# Reshaping a nanobody interface on a DUF6074 family protein

The target is a DUF6074 family protein from *Rhizobium*, or possibly one domain of it; DUF marks a domain of unknown function. The binder is a nanobody, a single antibody domain that reaches its target mainly through three loops, CDR1, CDR2 and CDR3. Every structure here is modelled, and every change in binding is a computed estimate from the predicted interface, not a measurement.

Target sequence: MSTGKHTTIPHLSWPAPECRIIAFPMVKRVRKIRETAVKWLEKPTERSADHYERQVTEAMETGLKKLGLPDSEVGEQIAAFWSAVDREARRLMDAQQWQG

Starting nanobody: QVQLVETGGGSVQAGDSLTLSCAASERLDFNTLMGWYRQVPGKEREPVAALLHSIGYTNYADSVEGRFTISRDNAKNTMYLRMSSLKPEDTAVYYCAAREFTSDGNRFAYWGQGTQVTVSS

Backbone model:
Amino acid sequence: MSTGKHTTIPHLSWPAPECRIIAFPMVKRVRKIRETAVKWLEKPTERSADHYERQVTEAMETGLKKLGLPDSEVGEQIAAFWSAVDREARRLMDAQQWQG
Amino acid sequence: QVQLVETGGGSVQAGDSLTLSCAASERLDFNTLMGWYRQVPGKEREPVAALLHSIGYTNYADSVEGRFTISRDNAKNTMYLRMSSLKPEDTAVYYCAAREFTSDGNRFAYWGQGTQVTVSS
Repeated sequence: MSTGKHTTIPHLSWPAPECRIIAFPMVKRVRKIRETAVKWLEKPTERSADHYERQVTEAMETGLKKLGLPDSEVGEQIAAFWSAVDREARRLMDAQQWQG
Repeated sequence: QVQLVETGGGSVQAGDSLTLSCAASERLDFNTLMGWYRQVPGKEREPVAALLHSIGYTNYADSVEGRFTISRDNAKNTMYLRMSSLKPEDTAVYYCAAREFTSDGNRFAYWGQGTQVTVSS
């Protein structure tokens, strides 16, 4: 169960089992990752950040299960998403440091 | 308004170590990027090291990587820069900074008044 904790996957050492282009176009997935990273970084407290992470995870879990993905694949997709969000958050920090 | 106070500067010899401290007057937001900058007279202030504790993010200027370490003691509201293997080119005024993240980029930055580090050959 991935709720309640932001778990960093060290790196993308293995691709998600499948990239379902027909269900989630790459452009929309990249935008969602960026938006999630920005909103998470805006949270002023650990509690609000944890709550946001849980909220996003539950919505994603529900949506993926409605597409008929098995539980193991749902878990893998959620882990890959949060790994991508973590990487995007780090990229945003790099940009912020150099802007000033 | 948050105030940042640097301490720990001084004069040392090449090869020595020195640790700078930055104390914040109040608790900073969970997702505040903290960092150290330095300035040599006549040059622009340049980044040295940055830390976002919430995700374990650190970044170092190429010139200091492997020699400097940034860290934070959340209980004391204090950030540190441990500098080892110091070189004369590390001579500068070192500034502590904190930058709050916003959706339109960083709009609010807090700066300390600086502490001098002088490294002699």

Residues are numbered sequentially along each chain. The modelled site on the target has two sides. One runs from Trp40 to Ala49, where a loop holding Lys43, Pro44 and Thr45 interrupts helical residues. The other is a helix from Asp86 to Trp98, which offers Arg90, Met93, Asp94 and Gln97. In the starting model, CDR1 lies mostly along the first side, CDR2 bridges to the helix, and CDR3 touches both. Each variant below is made on the running best, the most favored design up to that point.

## 1. F101L

Phe101 sits in CDR3, where its aromatic ring packs against the target's Val38, Leu41, Glu42 and Met93. The change swaps the ring for a smaller, branched aliphatic side chain.

Grafting F101L onto the starting design is predicted to improve its grip on the target, and the variant becomes the running best. Leu101 keeps Leu41 and Met93 but gives up Val38 and Glu42. A compact aliphatic group may simply suit those two hydrophobic neighbors, though the shorter contact list doesn't itself explain the gain.

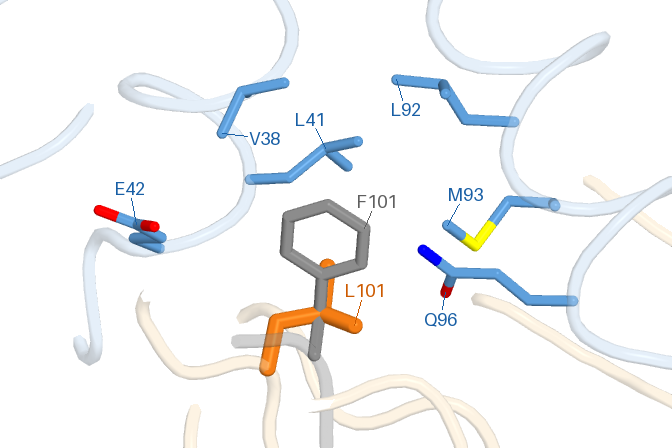
Close-up of F101L, with the old side chain in gray, the new one in orange and target residues, including Leu41, Glu42 and Met93, in blue. Each close-up shows one of several predicted models, with close polar atoms joined by dashes; some don't hold up in repeat predictions, and the text doesn't count them.

## 2. D29A

Asp29, in CDR1, packs against the target's Pro44. Alanine removes the carboxylate and leaves only a methyl group.

As a result of D29A, predicted affinity decreases, so the running best stays as it was. Ala29 hardly reaches Pro44, and neighboring contacts shift: Phe30, Asn31 and Ser54 all lose their packing on Trp40, while Asn31 gains Lys43 and Ile55 gains Leu41. The losses around Trp40 may outweigh the gains.

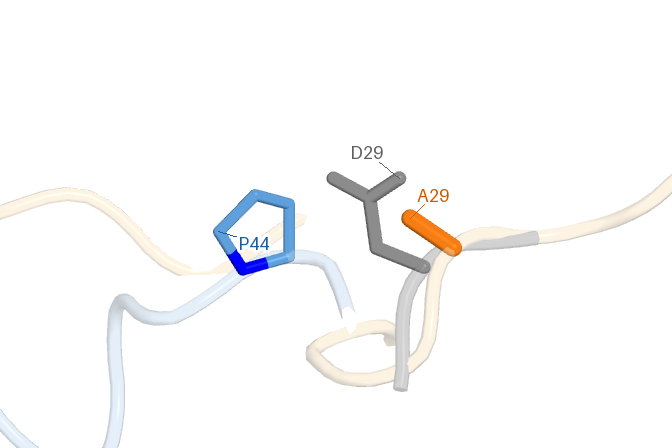
Close-up of D29A beside the target's Pro44.

## 3. N106T

Asn106 lies late in CDR3. It packs on the target's Gln96 in the starting model, but has no lasting target contact in the running best. Threonine is similar in size and still polar.

If N106T is engineered into this binder, the target is expected to find it a looser partner, and the change is not kept. Thr106 makes no steady contact either. The one recorded difference is elsewhere, where Leu33 loses Met93, and how that would follow from this change is unclear.

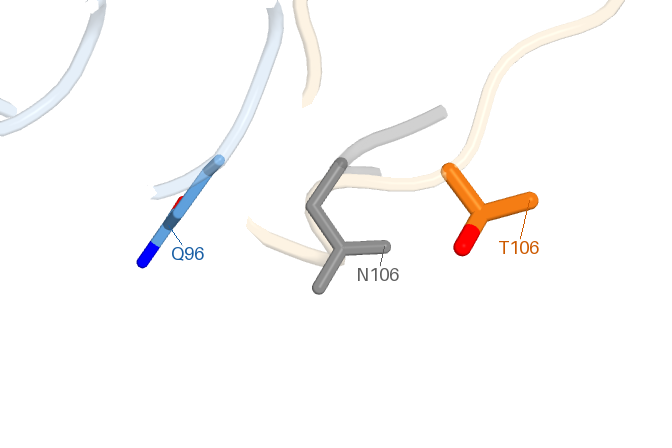
Close-up of N106T, with the target's Gln96 drawn.

## 4. I55Q

Ile55, in CDR2, packs its aliphatic side chain on the target's Trp40 and Ala89, while its backbone hydrogen-bonds to Arg90. Glutamine is of comparable length but ends in a polar amide.

If I55Q is made, the binder is predicted to bind the target much worse, and the running best stands. The model no longer settles on a trustworthy placement, so there are no new contacts to read. Putting a polar amide against Trp40 and Ala89 is a likely cost.

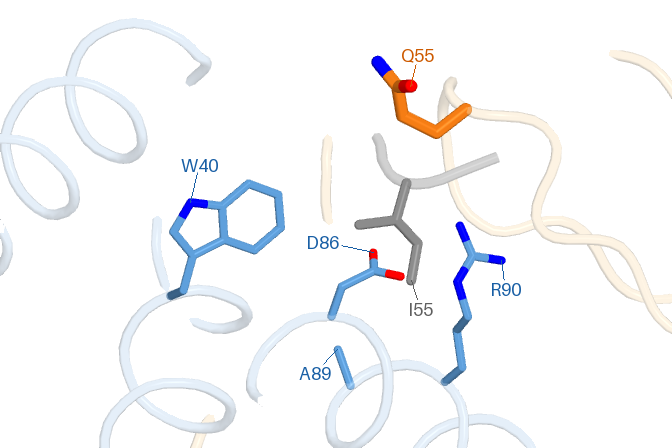
Close-up of I55Q laid onto the earlier design's pose, with the target's Trp40, Asp86, Ala89 and Arg90.

## 5. Y57F

Tyr57, also in CDR2, packs on the target's Met93 and Asp94 and hydrogen-bonds to Asp94. Phenylalanine keeps the ring and removes only the hydroxyl.

The affinity conferred by Y57F is predicted to trail that of the running best by a wide margin, so tyrosine stays. Phe57 still packs on Met93 and Asp94, but the hydrogen bond is gone. With the ring contacts intact, the missing hydroxyl is the most probable reason.

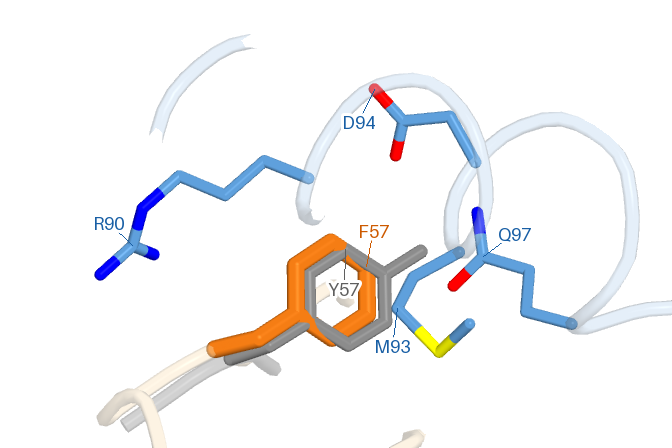
Close-up of Y57F, with the target's Arg90, Met93, Asp94 and Gln97.

## 6. Y57V

The same Tyr57, with its packing on Met93 and Asp94 and its hydrogen bond to Asp94, now gives way to valine, which has neither ring nor hydroxyl.

With Y57V, this binder is predicted to grip the target far worse, and the running best is unchanged. The modelled complex is too uncertain to assign contacts. Valine is too short to replace the ring and cannot supply the lost hydrogen bond, which probably accounts for the drop.

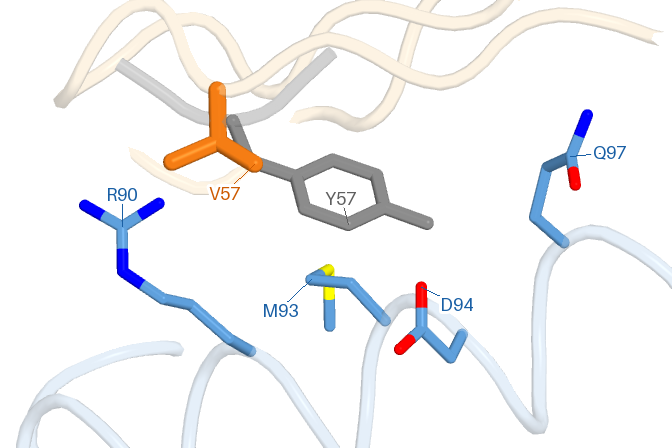
Close-up of Y57V laid onto the earlier design's pose, with the target's Arg90, Met93, Asp94 and Gln97.

## 7. F30L

Phe30, in CDR1, packs on the target's Trp40, Thr45, Glu46 and Ala49, and its backbone pairs with that of Pro44. Leucine stays hydrophobic but loses the aromatic ring.

Grafting F30L onto the running best is predicted to loosen its grip on the target severely, and the change is dropped. No dependable pose emerges. Leucine presumably cannot cover the broad patch that the flat ring fills.

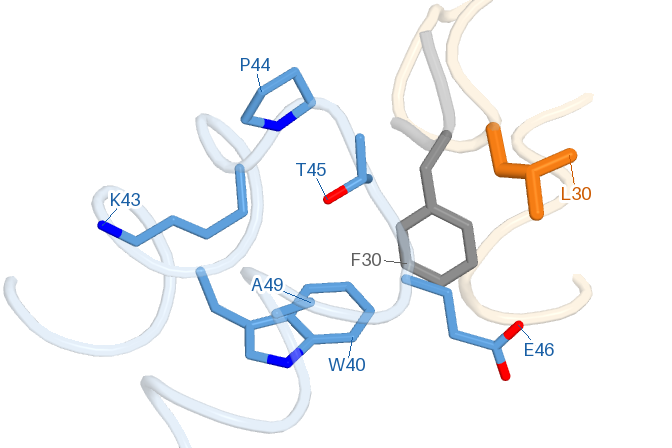
Close-up of F30L laid onto the earlier design's pose, with target residues including Trp40, Pro44, Glu46 and Ala49.

## 8. D29S

Back in CDR1, Asp29 and its packing on Pro44 come up again. Serine is small and polar but uncharged.

As a result of D29S, predicted affinity decreases, and aspartate stays. Yet Ser29 still packs on Pro44, and there are gains nearby: Ile55 reaches Arg90, and Tyr57 hydrogen-bonds to Gln97. The contacts therefore don't explain the decline.

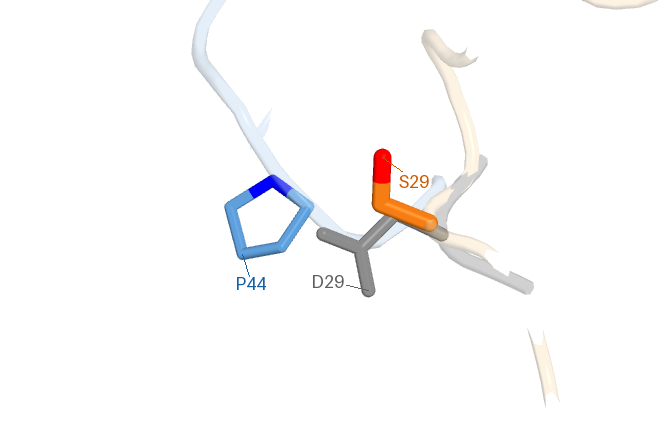
Close-up of D29S beside the target's Pro44.

## 9. A50G

Ala50, at the start of CDR2, packs its single methyl group on the target's Gln97. Glycine removes that methyl.

If A50G is engineered into this binder, the target is predicted to find it a much looser partner, and the running best holds its place. The model gives no reliable arrangement for the variant. Glycine has no side chain to fill the space beside Gln97, though the size of the fall seems large for one methyl.

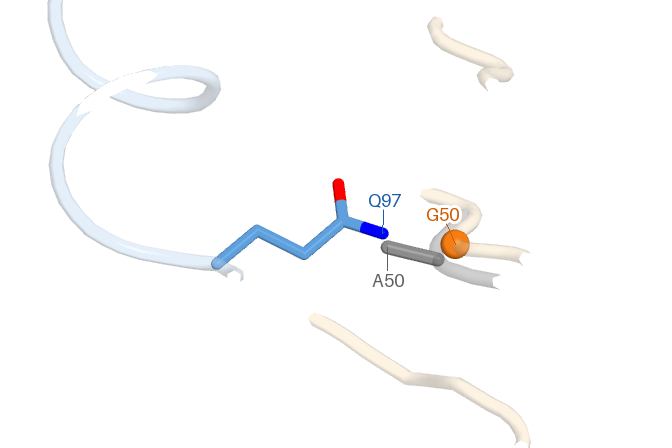
Close-up of A50G beside the target's Gln97.

## 10. N31R

Asn31, in CDR1, packs on the target's Trp40 and Leu41, and its side chain hydrogen-bonds to the backbone of Trp40 and Lys43. Arginine is much longer and positively charged.

If N31R is made, the binder is predicted to bind the target much worse, and asparagine is retained. The variant's placement cannot be modelled with confidence. The likely trouble is bulk, since arginine is far larger than the compact amide it replaces.

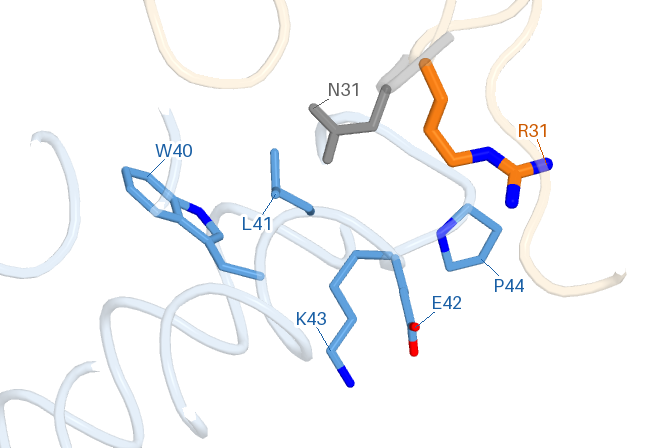
Close-up of N31R, with the target's Trp40, Leu41, Glu42, Lys43 and Pro44.

## 11. D29E

Asp29, still packed on Pro44, is next lengthened to glutamate, which keeps the negative charge and adds one methylene.

The affinity conferred by D29E is predicted to trail that of the running best, so the change is not carried forward. Glu29 makes only fleeting contact with Pro44. The longer side chain may fit less neatly there, and keeping the charge is evidently not enough in the model.

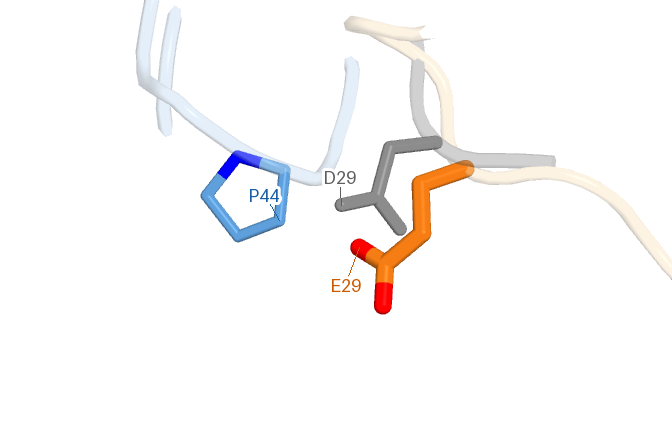
Close-up of D29E beside the target's Pro44.

## 12. G105S

Gly105 is in CDR3 and has no steady contact with the target. Serine adds a small polar side chain.

With G105S, this binder is predicted to grip the target better, and the variant becomes the running best, now carrying Leu101 and Ser105. Ser105 still touches nothing on the target consistently. The only recorded gain is at Tyr57, which now also packs on Arg90. An indirect effect is possible, but the contacts don't show how it would arise.

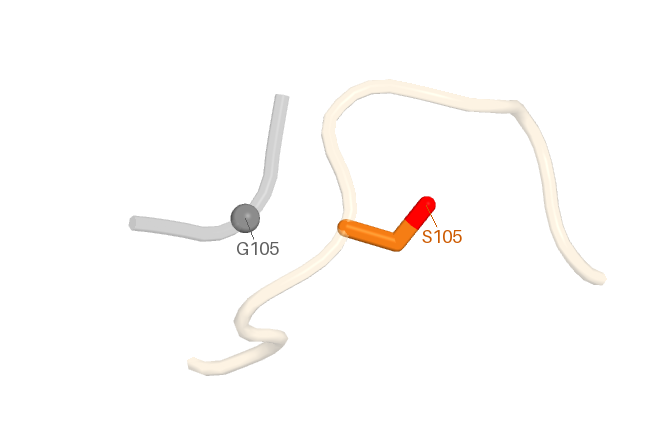
Close-up of G105S, where no target residue is near enough to be drawn.

## 13. N59T

Asn59, in CDR2, hydrogen-bonds to the target's Asp94 and packs on Trp98. Threonine replaces its amide with a hydroxyl and a methyl.

Grafting N59T onto the running best is predicted to loosen its grip on the target, and asparagine stays. Thr59 keeps Trp98 but loses the hydrogen bond to Asp94, the most likely reason for the decline. Nearby, Tyr37 gains Trp98 and Ile55 gains Arg90, while Asn31 loses Trp40 and Tyr57 loses Arg90.

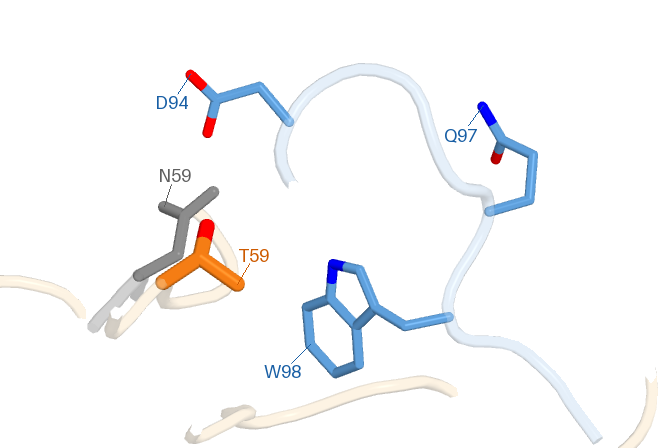
Close-up of N59T, with the target's Asp94, Gln97 and Trp98.

## 14. D29A on the newer background

D29A returns, this time in a design that also carries Ser105. Asp29 again packs on Pro44 beforehand.

As a result of D29A, predicted affinity roughly holds, and with no advantage to offer, the variant is not adopted. Ala29 again has little hold on Pro44, but here no other contacts shift. That contact alone seems to matter little, and the cost of losing aspartate appears to depend on the background.

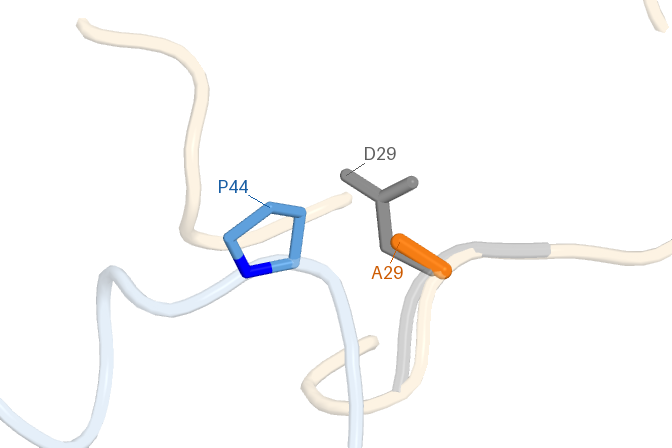
Close-up of D29A on the newer background, beside the target's Pro44.

## 15. T102S

Thr102, in CDR3, only grazes the target's Glu42. Serine keeps the hydroxyl and drops a methyl.

If T102S is engineered into this binder, the target is predicted to find it a tighter partner, and the variant becomes the running best, with Leu101, Ser102 and Ser105 together. Ser102 now packs on Glu42. Losing the methyl may let the smaller side chain settle more closely there.

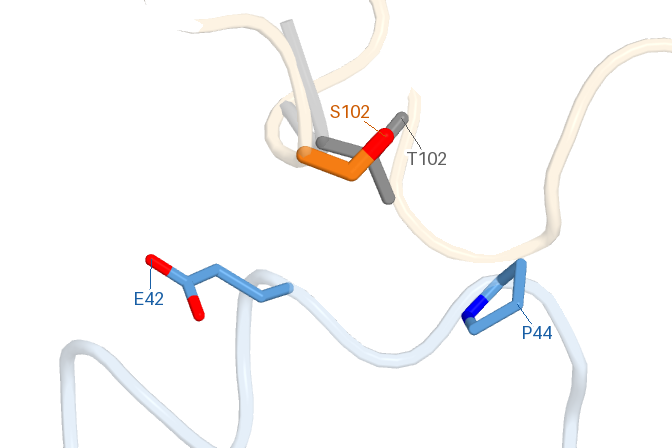
Close-up of T102S, with the target's Glu42 and Pro44.

## 16. L33W

Leu33, in CDR1, packs on the target's Met93. Tryptophan is also hydrophobic, but far larger.

If L33W is made, the binder is predicted to bind the target much worse, and leucine stays. The model offers no convincing pose. The bulky double ring is probably too big for the space leucine occupies beside Met93.

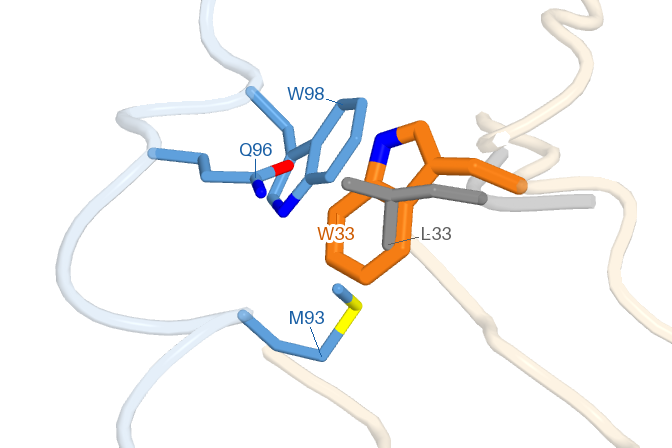
Close-up of L33W, with the target's Met93, Gln96 and Trp98.

## 17. R99Y

Arg99, at the start of CDR3, hydrogen-bonds to the target's Gln96. Tyrosine exchanges a long, charged side chain for an aromatic one with a hydroxyl.

The affinity conferred by R99Y is predicted to trail that of the running best by a large margin, so arginine is kept. The variant's position is left unresolved. Tyrosine lacks arginine's charge and its several hydrogen-bonding groups, which may be what this spot needs.

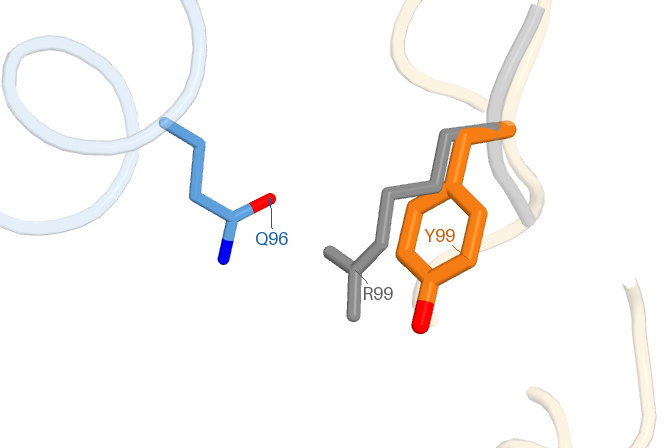
Close-up of R99Y laid onto the earlier design's pose, beside the target's Gln96.

## 18. I55V

Ile55 still packs on Trp40 and Ala89, with its backbone hydrogen-bonded to Arg90. Valine is the gentlest of trims, one methylene shorter.

With I55V, this binder is predicted to grip the target worse, and isoleucine remains. Val55 keeps Trp40 and the backbone hydrogen bond, and the backbone of Gly56 gains one to Arg90 as well, but the packing on Ala89 is lost. The shorter side chain probably leaves that contact unfilled.

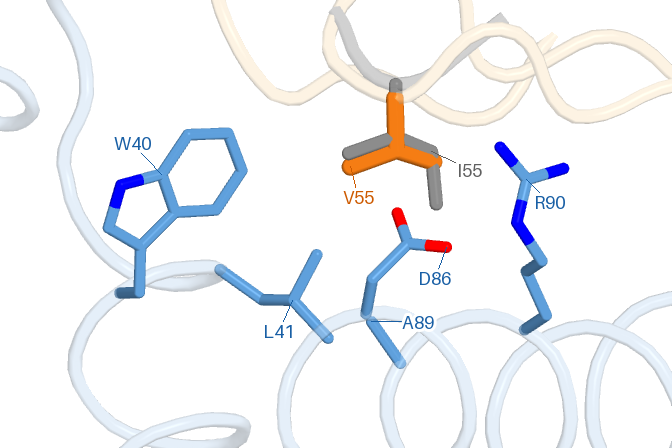
Close-up of I55V, with the target's Trp40, Leu41, Asp86, Ala89 and Arg90.

## 19. Y57H

Tyr57 now packs on Arg90, Met93 and Asp94 and hydrogen-bonds to Asp94. Histidine keeps an aromatic ring, but a smaller one without the phenol hydroxyl.

Grafting Y57H onto the running best is predicted to loosen its grip on the target greatly, and tyrosine stays. No pose can be trusted for the variant. The smaller ring probably cannot match both tyrosine's packing and its reach to Asp94.

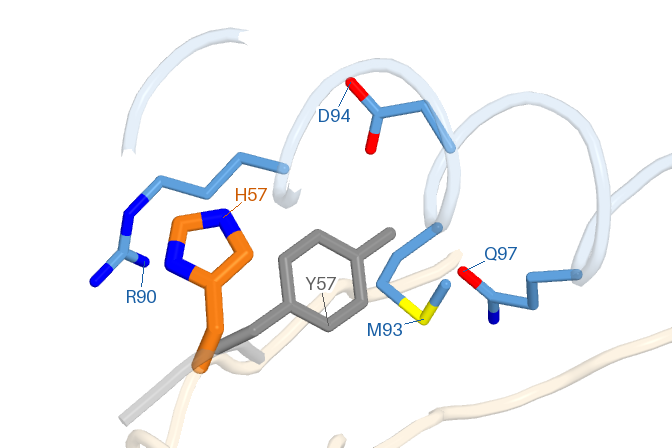
Close-up of Y57H laid onto the earlier design's pose, with the target's Arg90, Met93, Asp94 and Gln97.

## The design that comes out ahead

The overall best is the T102S variant, which differs from the starting nanobody by F101L + T102S + G105S, all in CDR3. It is predicted to bind far better than the start, and its modelled interface is confident.

Final nanobody: QVQLVETGGGSVQAGDSLTLSCAASERLDFNTLMGWYRQVPGKEREPVAALLHSIGYTNYADSVEGRFTISRDNAKNTMYLRMSSLKPEDTAVYYCAARELSSDSNRFAYWGQGTQVTVSS

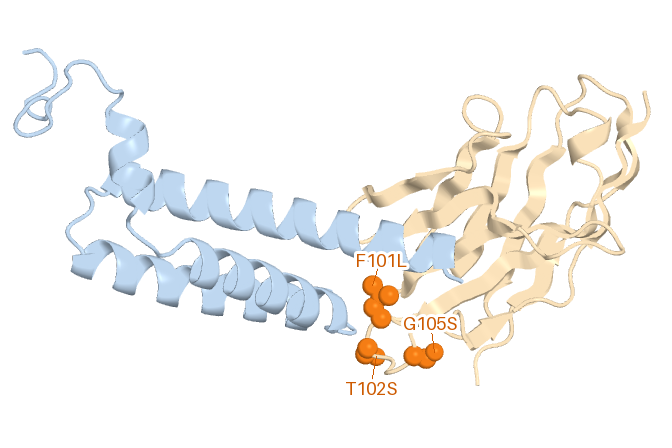
The whole final complex, with the target in pale blue, the binder in pale orange and the side chains that differ from the start shown as orange spheres.

## What this target wants from a binder

The predictions favor a binder that holds both sides of the site at once. Along the Trp40 to Ala49 side, position 30 calls for a phenylalanine ring, and position 31 for a compact asparagine that can hydrogen-bond to the target's backbone. Position 55 wants the full aliphatic bulk of isoleucine: valine costs some predicted affinity and polar glutamine much more.

On the helix, tyrosine at position 57 is the clearest requirement. Removing its hydroxyl alone is costly, and neither valine nor histidine substitutes. Asparagine at 59 adds a second hydrogen bond to Asp94. Arginine at 99 suits Gln96 better than tyrosine does, while positions 33 and 50 favor leucine and alanine, with tryptophan too large and glycine too small.

CDR3 has more room for improvement. Leucine at 101 and serine at 102 and 105 each help in the background where they were tried, although the benefit at 105 has no clear contact behind it. Asparagine at 106 is modestly supported, again without a direct explanation. Position 29 is the ambiguous one: aspartate is never beaten, but alanine costs affinity in one background and roughly matches it in another.

What to avoid, then, is polar groups against Trp40 and Ala89, oversized side chains at 31 and 33, and any change that gives up the hydrogen bonds to Asp94.